The site posed a problem of mixed chemistry. On this target, an acyltransferase from Pseudomonadota (possibly one domain of it), positively charged arginines lay beside nonpolar isoleucines and a methionine, along a short strand and its neighbouring loops. Covering such a surface strips water from both kinds of group, which is generally favorable for hydrocarbon and costly for charge.

Target sequence: STNHKFNPETRRFEGYTDIRPIVIEDDVWIGRRAIIMRGVTIGKGAVIGAGSVVTKDVPPYCVAAGNPAIVRKNLLDEQELAAE

Starting minibinder, 93 residues: SNHLMTFELKDENGNVLEEAVVAFPEPFSESDKKLINDAMTREFRKLSGESDARKEFREALLKIKSAAGLSDELVDDIADAMAISFKYYLANQ

Modelled complex:
Amino acid sequence: STNHKFNPETRRFEGYTDIRPIVIEDDVWIGRRAIIMRGVTIGKGAVIGAGSVVTKDVPPYCVAAGNPAIVRKNLLDEQELAAE
Amino acid sequence: SNHLMTFELKDENGNVLEEAVVAFPEPFSESDKKLINDAMTREFRKLSGESDARKEFREALLKIKSAAGLSDELVDDIADAMAISFKYYLANQ
């Protein structure tokens, strides 16, 4: 990494050198061969289709699939719509 | 649900080159994860945009296949995942 001042000033360009964590929250279901890329958060209760390549965050209780993965439905929004 | 493995691919200085989580039908032991991750890291450091990345990852996995207890299917699954990860890595340089 680039040598710099102070912690965190030694790491003043941490945005370019930082490890953005992959975060997979509770109750997530991830299909076989799905790939979650760096920096992505998979929200609670989300469903990732088999073989999907997830390059962006998936909101809670959403279904995402494909390469790249696309959010296909939001189970909470569908639940709210049905109640209307 | 499936079992997840985190690939954390670092350069010689410990900086993260790439990271991915991949879902598999069976879990890996911690020692197998280390063998696989180290092999993928070594390849990741060598490859360029001119490389046939999938082929190189696959060949590296075949060398550790017995030691890591990999089926032919897992070799291909891991190689596919690493090739995809490498493609995204290059695109973001």
């Amino acid at each position: 990494s680039t040598n710099h001042k102070f912690n965190p000033e030694t790491r003043r360009f941490e945005g370019y050198t930082d490890i953005r964590p992959i975060v997979i929250e509770d109750d997530v279901w991830i299909g076989r061969r799905a790939i979650i890329m760096r920096g992505v958060t998979i929200g609670k209760g989300a469903v990732i289709g088999a073989g999907s390549v997830v390059t962006k965050d998936v909101p809670p209780y959403c279904v995402a699939a494909g390469n790249p993965a696309i959010v296909r439905k939001n189970l909470l929004d569908e639940q709210e719509l049905a109640a209307e | 649900s499936n079992h997840l493995m985190t690939f954390e691919l670092k350069d010689e200085n410990g900086n993260v080159l790439e990271e991915a989580v991949v879902a598999f039908p069976e879990p890996f032991s911690e020692s197998d994860k280390k063998l696989i991750n180290d092999a993928m890291t070594r390849e990741f450091r060598k490859l360029s945009g001119e490389s046939d990345a999938r082929k190189e990852f696959r060949e590296a996995l075949l060398k550790i296949k017995s030691a890591a207890g990999l089926s032919d299917e897992l070799v291909d699954d891991i190689a596919d995942a690493m090739a995809i990860s490498f493609k995204y890595y290059l695109a973001n340089q």

All structures and binding changes here were computed predictions, not experimental observations. Each mutant was made from the best design so far, called the reference, and compared with it.

## Mutant 1: V21I

When V21I was introduced into the starting design, predicted binding held about steady. Val21, in the binder's second strand, lay against target Ile22, Ile24 and Ile36 and shared a backbone hydrogen bond with Ile36. Isoleucine kept all of this, and its extra carbon found no new partner. Valine stayed.

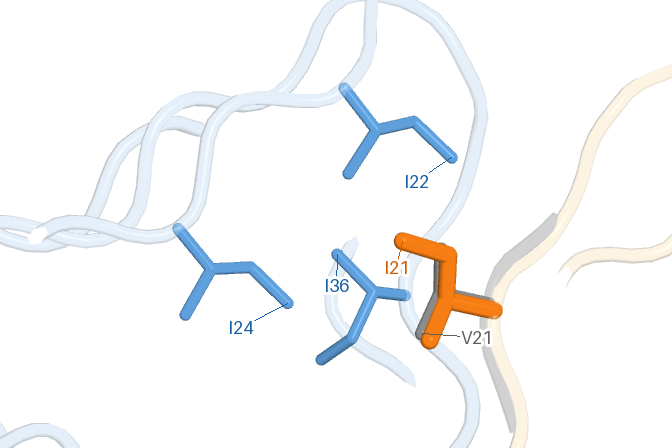
V21I, with the old side chain in gray, the new one in orange, and target Ile22, Ile24 and Ile36 in blue. Here and below, any dashes link polar atoms that lie close in one sampled model; only those that persist from model to model count as bonds in the text.

## Mutant 2: E73R+A81R

The binder received E73R+A81R, and the computed outcome was a steep decline. In its third helix, Glu73 had formed a salt bridge with target Arg32, and Ala81 had touched target Ile35. The mutant could not be placed reliably. Charge repulsion and crowding were both plausible, but neither replacement was tested alone.

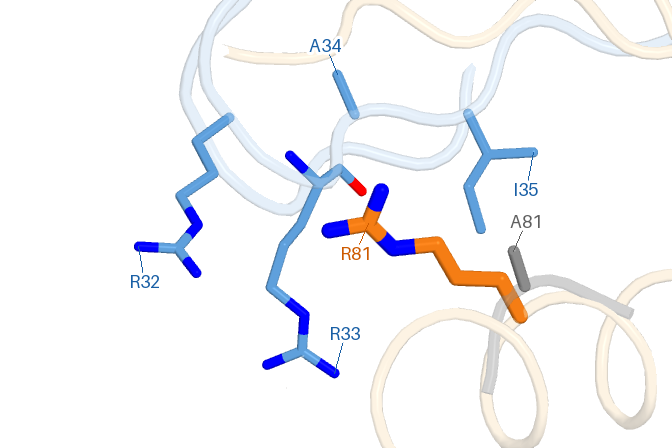
A81R near target Arg32, Arg33, Ala34 and Ile35, with the mutant laid onto the reference pose.

## Mutant 3: E19P

Against the reference, E19P sharply lowered predicted affinity. Glu19, in the binder's second strand, had touched target Ile22 and paired its backbone with target Arg38. Proline touched Arg38 without that hydrogen bond, the binder shifted, and its Leu17 also lost a backbone bond to Arg38. Proline lacks an amide hydrogen and restricts the backbone, which probably disrupted the pairing.

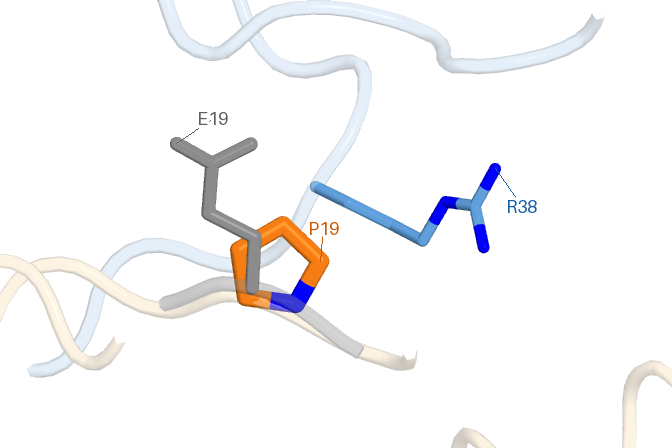
E19P beside target Arg38, with the old binder laid onto the new pose.

## Mutant 4: A23L

The model estimated that A23L greatly diminished binding. Ala23, further along the binder's second strand, had hydrogen-bonded to the backbone of target Arg33 and Ala34. With leucine, no dependable bound arrangement emerged. Backbones this close may have left too little room for a larger side chain.

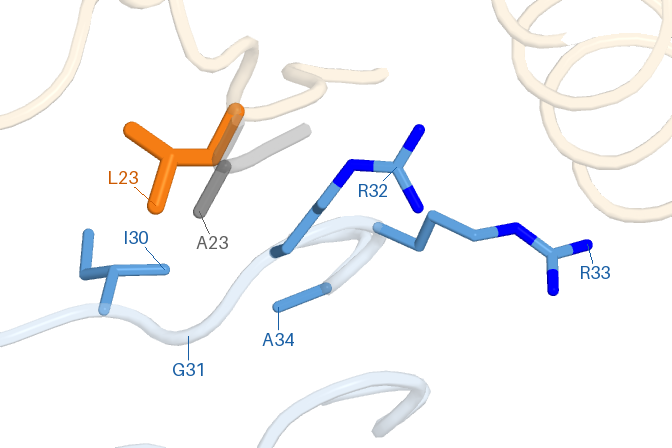
A23L with the target stretch from Ile30 to Ala34.

## Mutant 5: E19D+A23I

When E19D+A23I was introduced, predicted binding fell heavily. Both binder positions had made backbone bonds, Glu19 to target Arg38 and Ala23 to target Arg33 and Ala34, and the mutant's placement was uncertain. Crowding at position 23 would agree with A23L, although aspartate, a poor strand former, could have contributed.

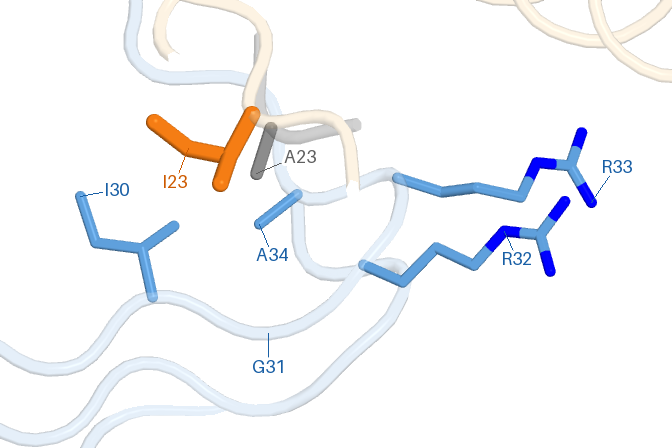
A23I near target Ile30 to Ala34, with the mutant laid onto the reference pose.

## Mutant 6: Y88F

The next replacement was Y88F, and computed binding was essentially unchanged. Tyr88, in the binder's third helix, had rested against target Met37, Val53 and Thr55. Phenylalanine kept Met37 and Thr55, suggesting that neither the hydroxyl nor the Val53 contact added much. Tyrosine was retained.

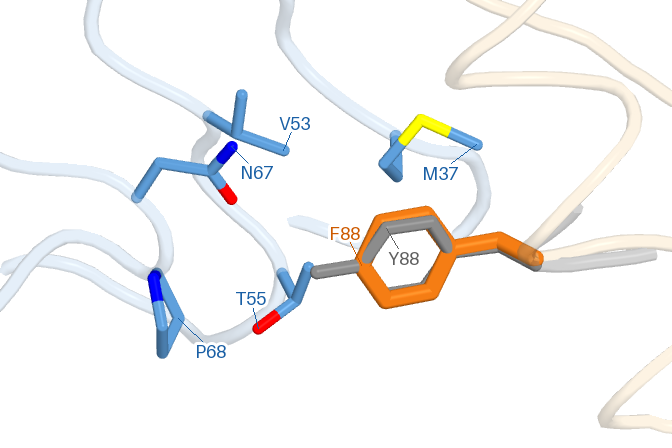
Y88F among target Met37, Val53, Thr55, Asn67 and Pro68.

## Mutant 7: D77H

Relative to the reference, D77H lowered predicted affinity by a wide margin. Asp77, in the binder's third helix, had formed salt bridges with target Arg32 and Arg33. Histidine still touched Arg33 but bridged to neither. Since histidine is mostly uncharged at neutral pH, the missing negative charge was the likely cause.

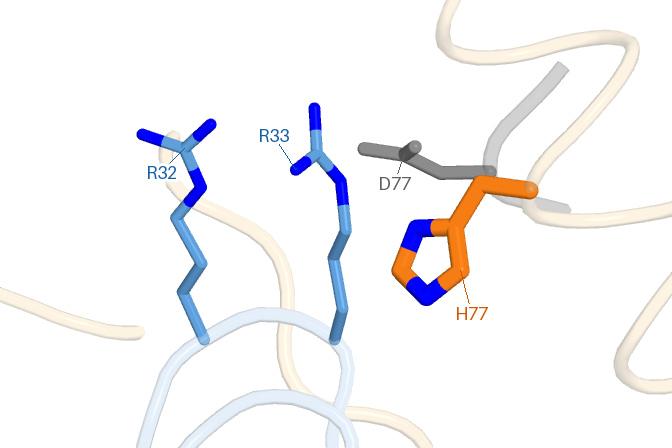
D77H beside target Arg32 and Arg33.

## Mutant 8: D77P+I84L

By the model's estimate, D77P+I84L severely weakened binding. Binder Asp77 had paired with target Arg32 and Arg33, while Ile84, on the same helix, had covered target Ile35 and Val53. No reliable complex was obtained. Proline removed the carboxylate and may have distorted the helix, so little could be concluded about leucine.

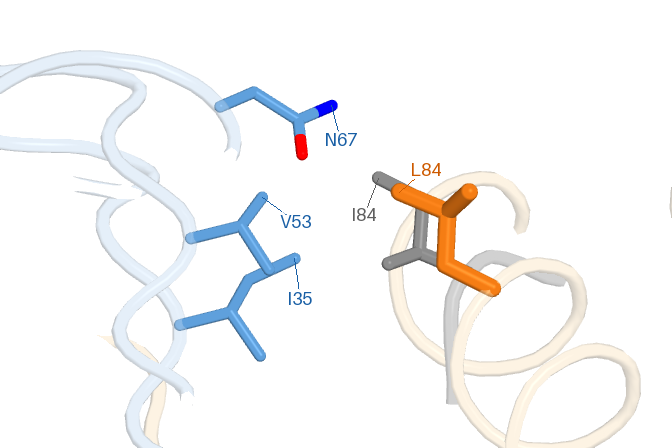
I84L near target Ile35, Val53 and Asn67, with the mutant laid onto the reference pose.

## Mutant 9: A23F+E73S

With A23F+E73S in place, predicted binding declined sharply. The mutant had no well-defined position on the target. Phenylalanine added bulk where the binder's backbone had met target Arg33 and Ala34, and serine removed the charge that had paired with target Arg32. Either could have hurt. The starting design remained the reference.

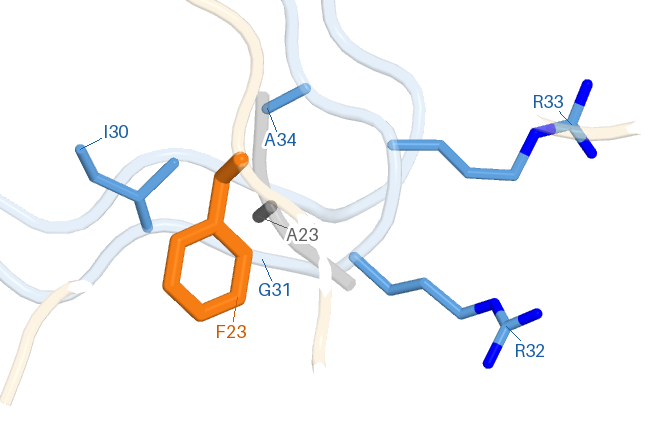
A23F with target residues Ile30 to Ala34.

## Mutant 10: G49P

The binder received G49P, and the computed outcome was an improvement. Its loop residue Gly49 had made no lasting contact, whereas proline lay against target Phe6 and Phe13. Proline's nonpolar ring suits aromatic faces and may also have stiffened the loop.

The pose shifted too, so the gain may not have been purely local. Binder Asp11 hydrogen-bonded to the backbone of target Gly15, binder Asn15 touched that glycine, and binder Glu12 formed a salt bridge with target Arg12. Binder Leu17 lost its bond to target Arg38. This mutant became the reference.

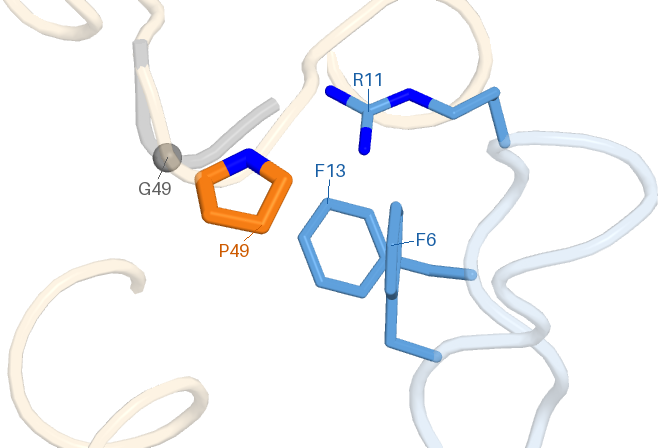
G49P near target Phe6, Arg11 and Phe13, with the old binder laid onto the new pose.

## Mutant 11: V21N+F86Q

Against the new reference, V21N+F86Q greatly reduced predicted affinity. Binder Asn21 kept the backbone pairing with target Ile36 and added a hydrogen bond there, but lost target Ile24. In the third helix, Gln86 gave up the contact Phe86 had made with target Phe13. The binder moved, losing its links to target Arg12 and Gly15, although its Leu4 reached Ile24. Both replacements put polar amides where nonpolar surfaces had met, and either might explain the loss.

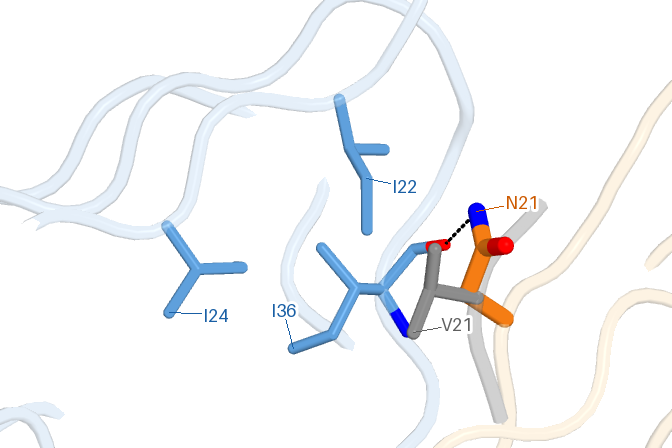
V21N among target Ile22, Ile24 and Ile36.

## Mutant 12: V22N+L47I

The model estimated that V22N+L47I strongly diminished binding. In the binder's second strand, Asn22 touched target Ile35 as valine had. Loop residue Ile47 met target Phe13 more fully than leucine had, while binder Phe44 lost that contact. Burying an amide against Ile35 may have been costly, but the replacements were not separated.

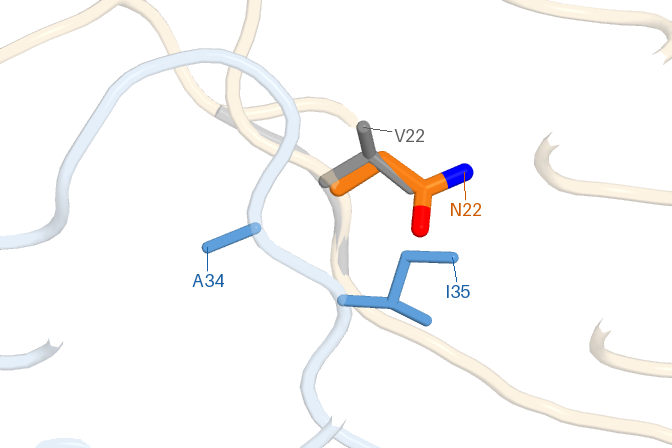
V22N beside target Ala34 and Ile35.

## Mutant 13: A23G+E50G

When A23G+E50G was introduced, predicted binding declined. Binder Gly23 preserved the backbone bonds to target Arg33 and Ala34, but loop position 50 lost its salt bridge with target Arg11. Binder Asn2 and Phe44 also ceased to rest against target Arg32 and Phe13, respectively. The lost charge pair or the flexibility of either glycine could have been responsible.

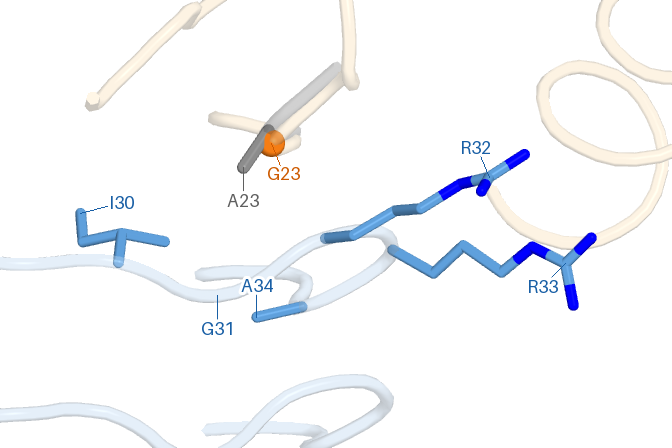
A23G alongside target Ile30 to Ala34.

## Mutant 14: P25D+S85I

The binder was given P25D+S85I, and computed binding improved. Its loop residue Pro25 had simply touched target Arg32, and aspartate added a salt bridge. In the third helix, Ser85 had only grazed target Met37, whereas isoleucine settled against both Ile35 and Met37. Each replacement matched its surroundings, so neither could be credited alone.

The pose shifted, bringing binder Glu18 against Met37 and removing the links to target Arg12 and Gly15 gained with G49P. This mutant became the reference, carrying both replacements forward with Pro49.

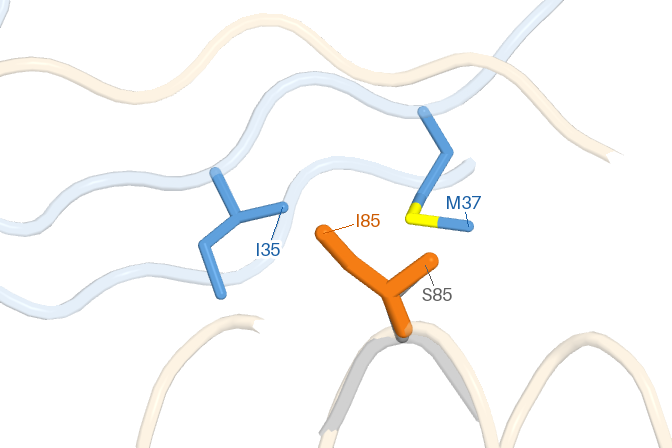
S85I near target Ile35 and Met37, with the old binder laid onto the new pose.

## Mutant 15: Y88Q

With this reference as the baseline, Y88Q kept predicted affinity about level. Binder Tyr88 had touched target Val53 and Thr55 and hydrogen-bonded to Asn67. Glutamine touched target Met37 instead, and binder Asp80 lost its salt bridge with target Arg33. As with Y88F, the position appeared more tolerant than its contacts implied. Tyrosine stayed.

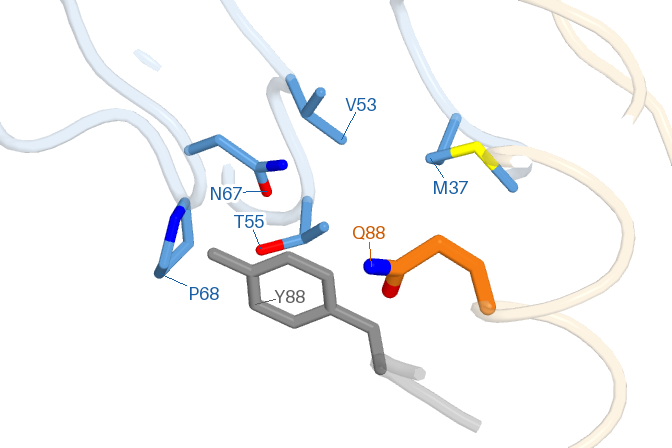
Y88Q among target Met37, Val53, Thr55, Asn67 and Pro68.

## Mutant 16: E19S

The model estimated that E19S left binding about the same. Serine lost the glutamate's packing against target Ile22 and Arg38 but kept the backbone bond to Arg38. Binder Glu18 gained a salt bridge with Arg38 and binder Val16 reached target Ile19, perhaps compensating. Set beside E19P, this suggested that the backbone mattered more here than the side chain. The replacement was not kept.

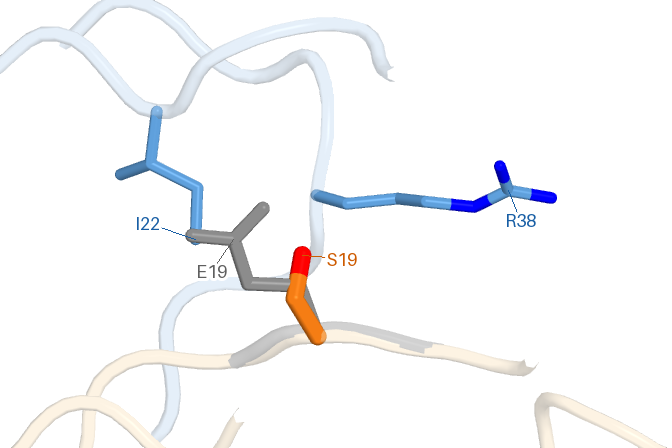
E19S near target Ile22 and Arg38, with the old binder laid onto the new pose.

## Mutant 17: E8R+L17K

When E8R+L17K was introduced, predicted binding changed little. In the binder's first strand, Glu8 had only brushed target Asn3, and arginine found no steady partner. In the second, Lys17 skimmed target Arg38 as leucine had. Elsewhere, binder Glu73 regained a salt bridge with target Arg32. The new positive charges were probably too peripheral to matter, and the reference stood.

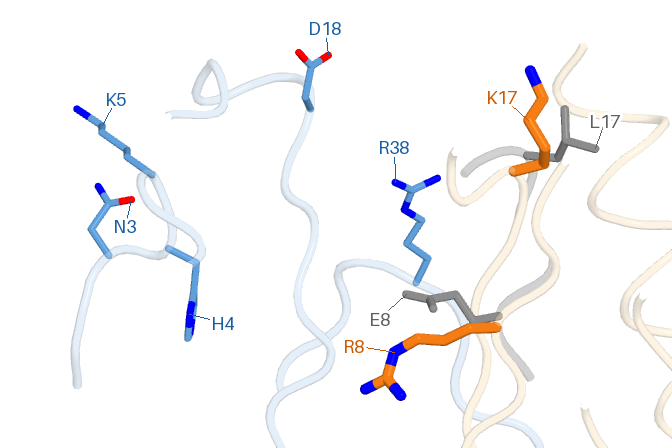
E8R+L17K with target Asn3, His4, Lys5, Asp18 and Arg38.

## Mutant 18: A20K

The binder received A20K, and the computed outcome was a large decline. Lysine, in the second strand, touched target Met37 as alanine had, but the pose shifted. Binder Glu18 lost Met37, while binder Leu17, Ser48 and Tyr88 gained target Gly15, Phe6 and Met37, respectively. These contacts did not explain so large a loss, though a long, charged side chain may have fitted poorly beside Met37. Alanine stayed.

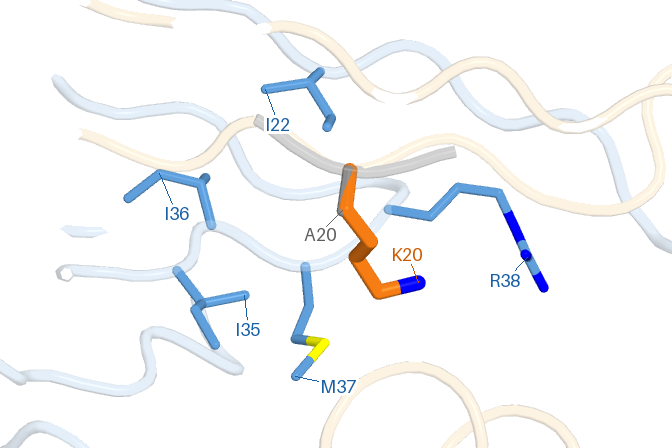
A20K near target Ile22 and Ile35 to Arg38, with the old binder laid onto the new pose.

## The resulting design

The best design was mutant 14, carrying G49P+P25D+S85I. It was predicted to bind far better than the start, and its interface was modelled with confidence.

Final sequence: SNHLMTFELKDENGNVLEEAVVAFDEPFSESDKKLINDAMTREFRKLSPESDARKEFREALLKIKSAAGLSDELVDDIADAMAIIFKYYLANQ

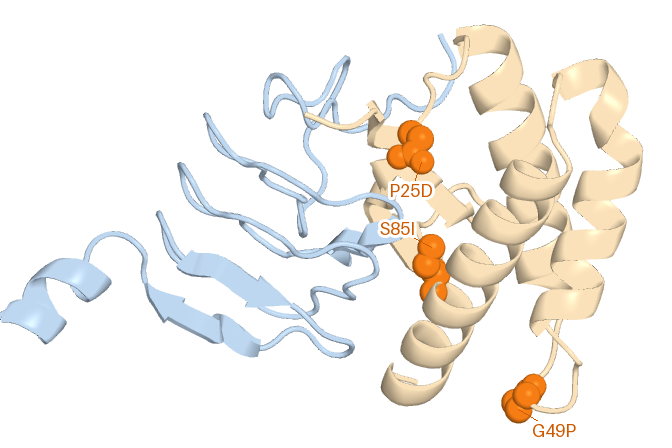
The whole final complex, with the target pale blue, the binder pale orange, and side chains that differ from the start as orange spheres.

## What the predictions favored

The predictions favored a binder strand paired with the target's backbone through positions 19, 21 and 23. Position 19 accepted serine but not proline, and position 21 accepted valine or isoleucine. Alanine did best at 20 and 23, and every mutant with more bulk at either fared far worse. Asparagine at 21 or 22 also accompanied large losses, though only in paired replacements.

Around that strand, the favored design set acidic residues at binder positions 25, 77 and 80 against target Arg32 and Arg33, with the clearest evidence for Asp77. Its nonpolar Val22, Ala81, Ile84 and Ile85 covered the target patch of Ile35, Met37 and Val53. Proline was favored at binder position 49, although its aromatic contacts were not part of the final interface, and positions 8, 17 and 88 tolerated the replacements tried. Overall, the predictions argued against interrupting the backbone pairing, crowding the strand's alanines, or withdrawing the negative charge at position 77.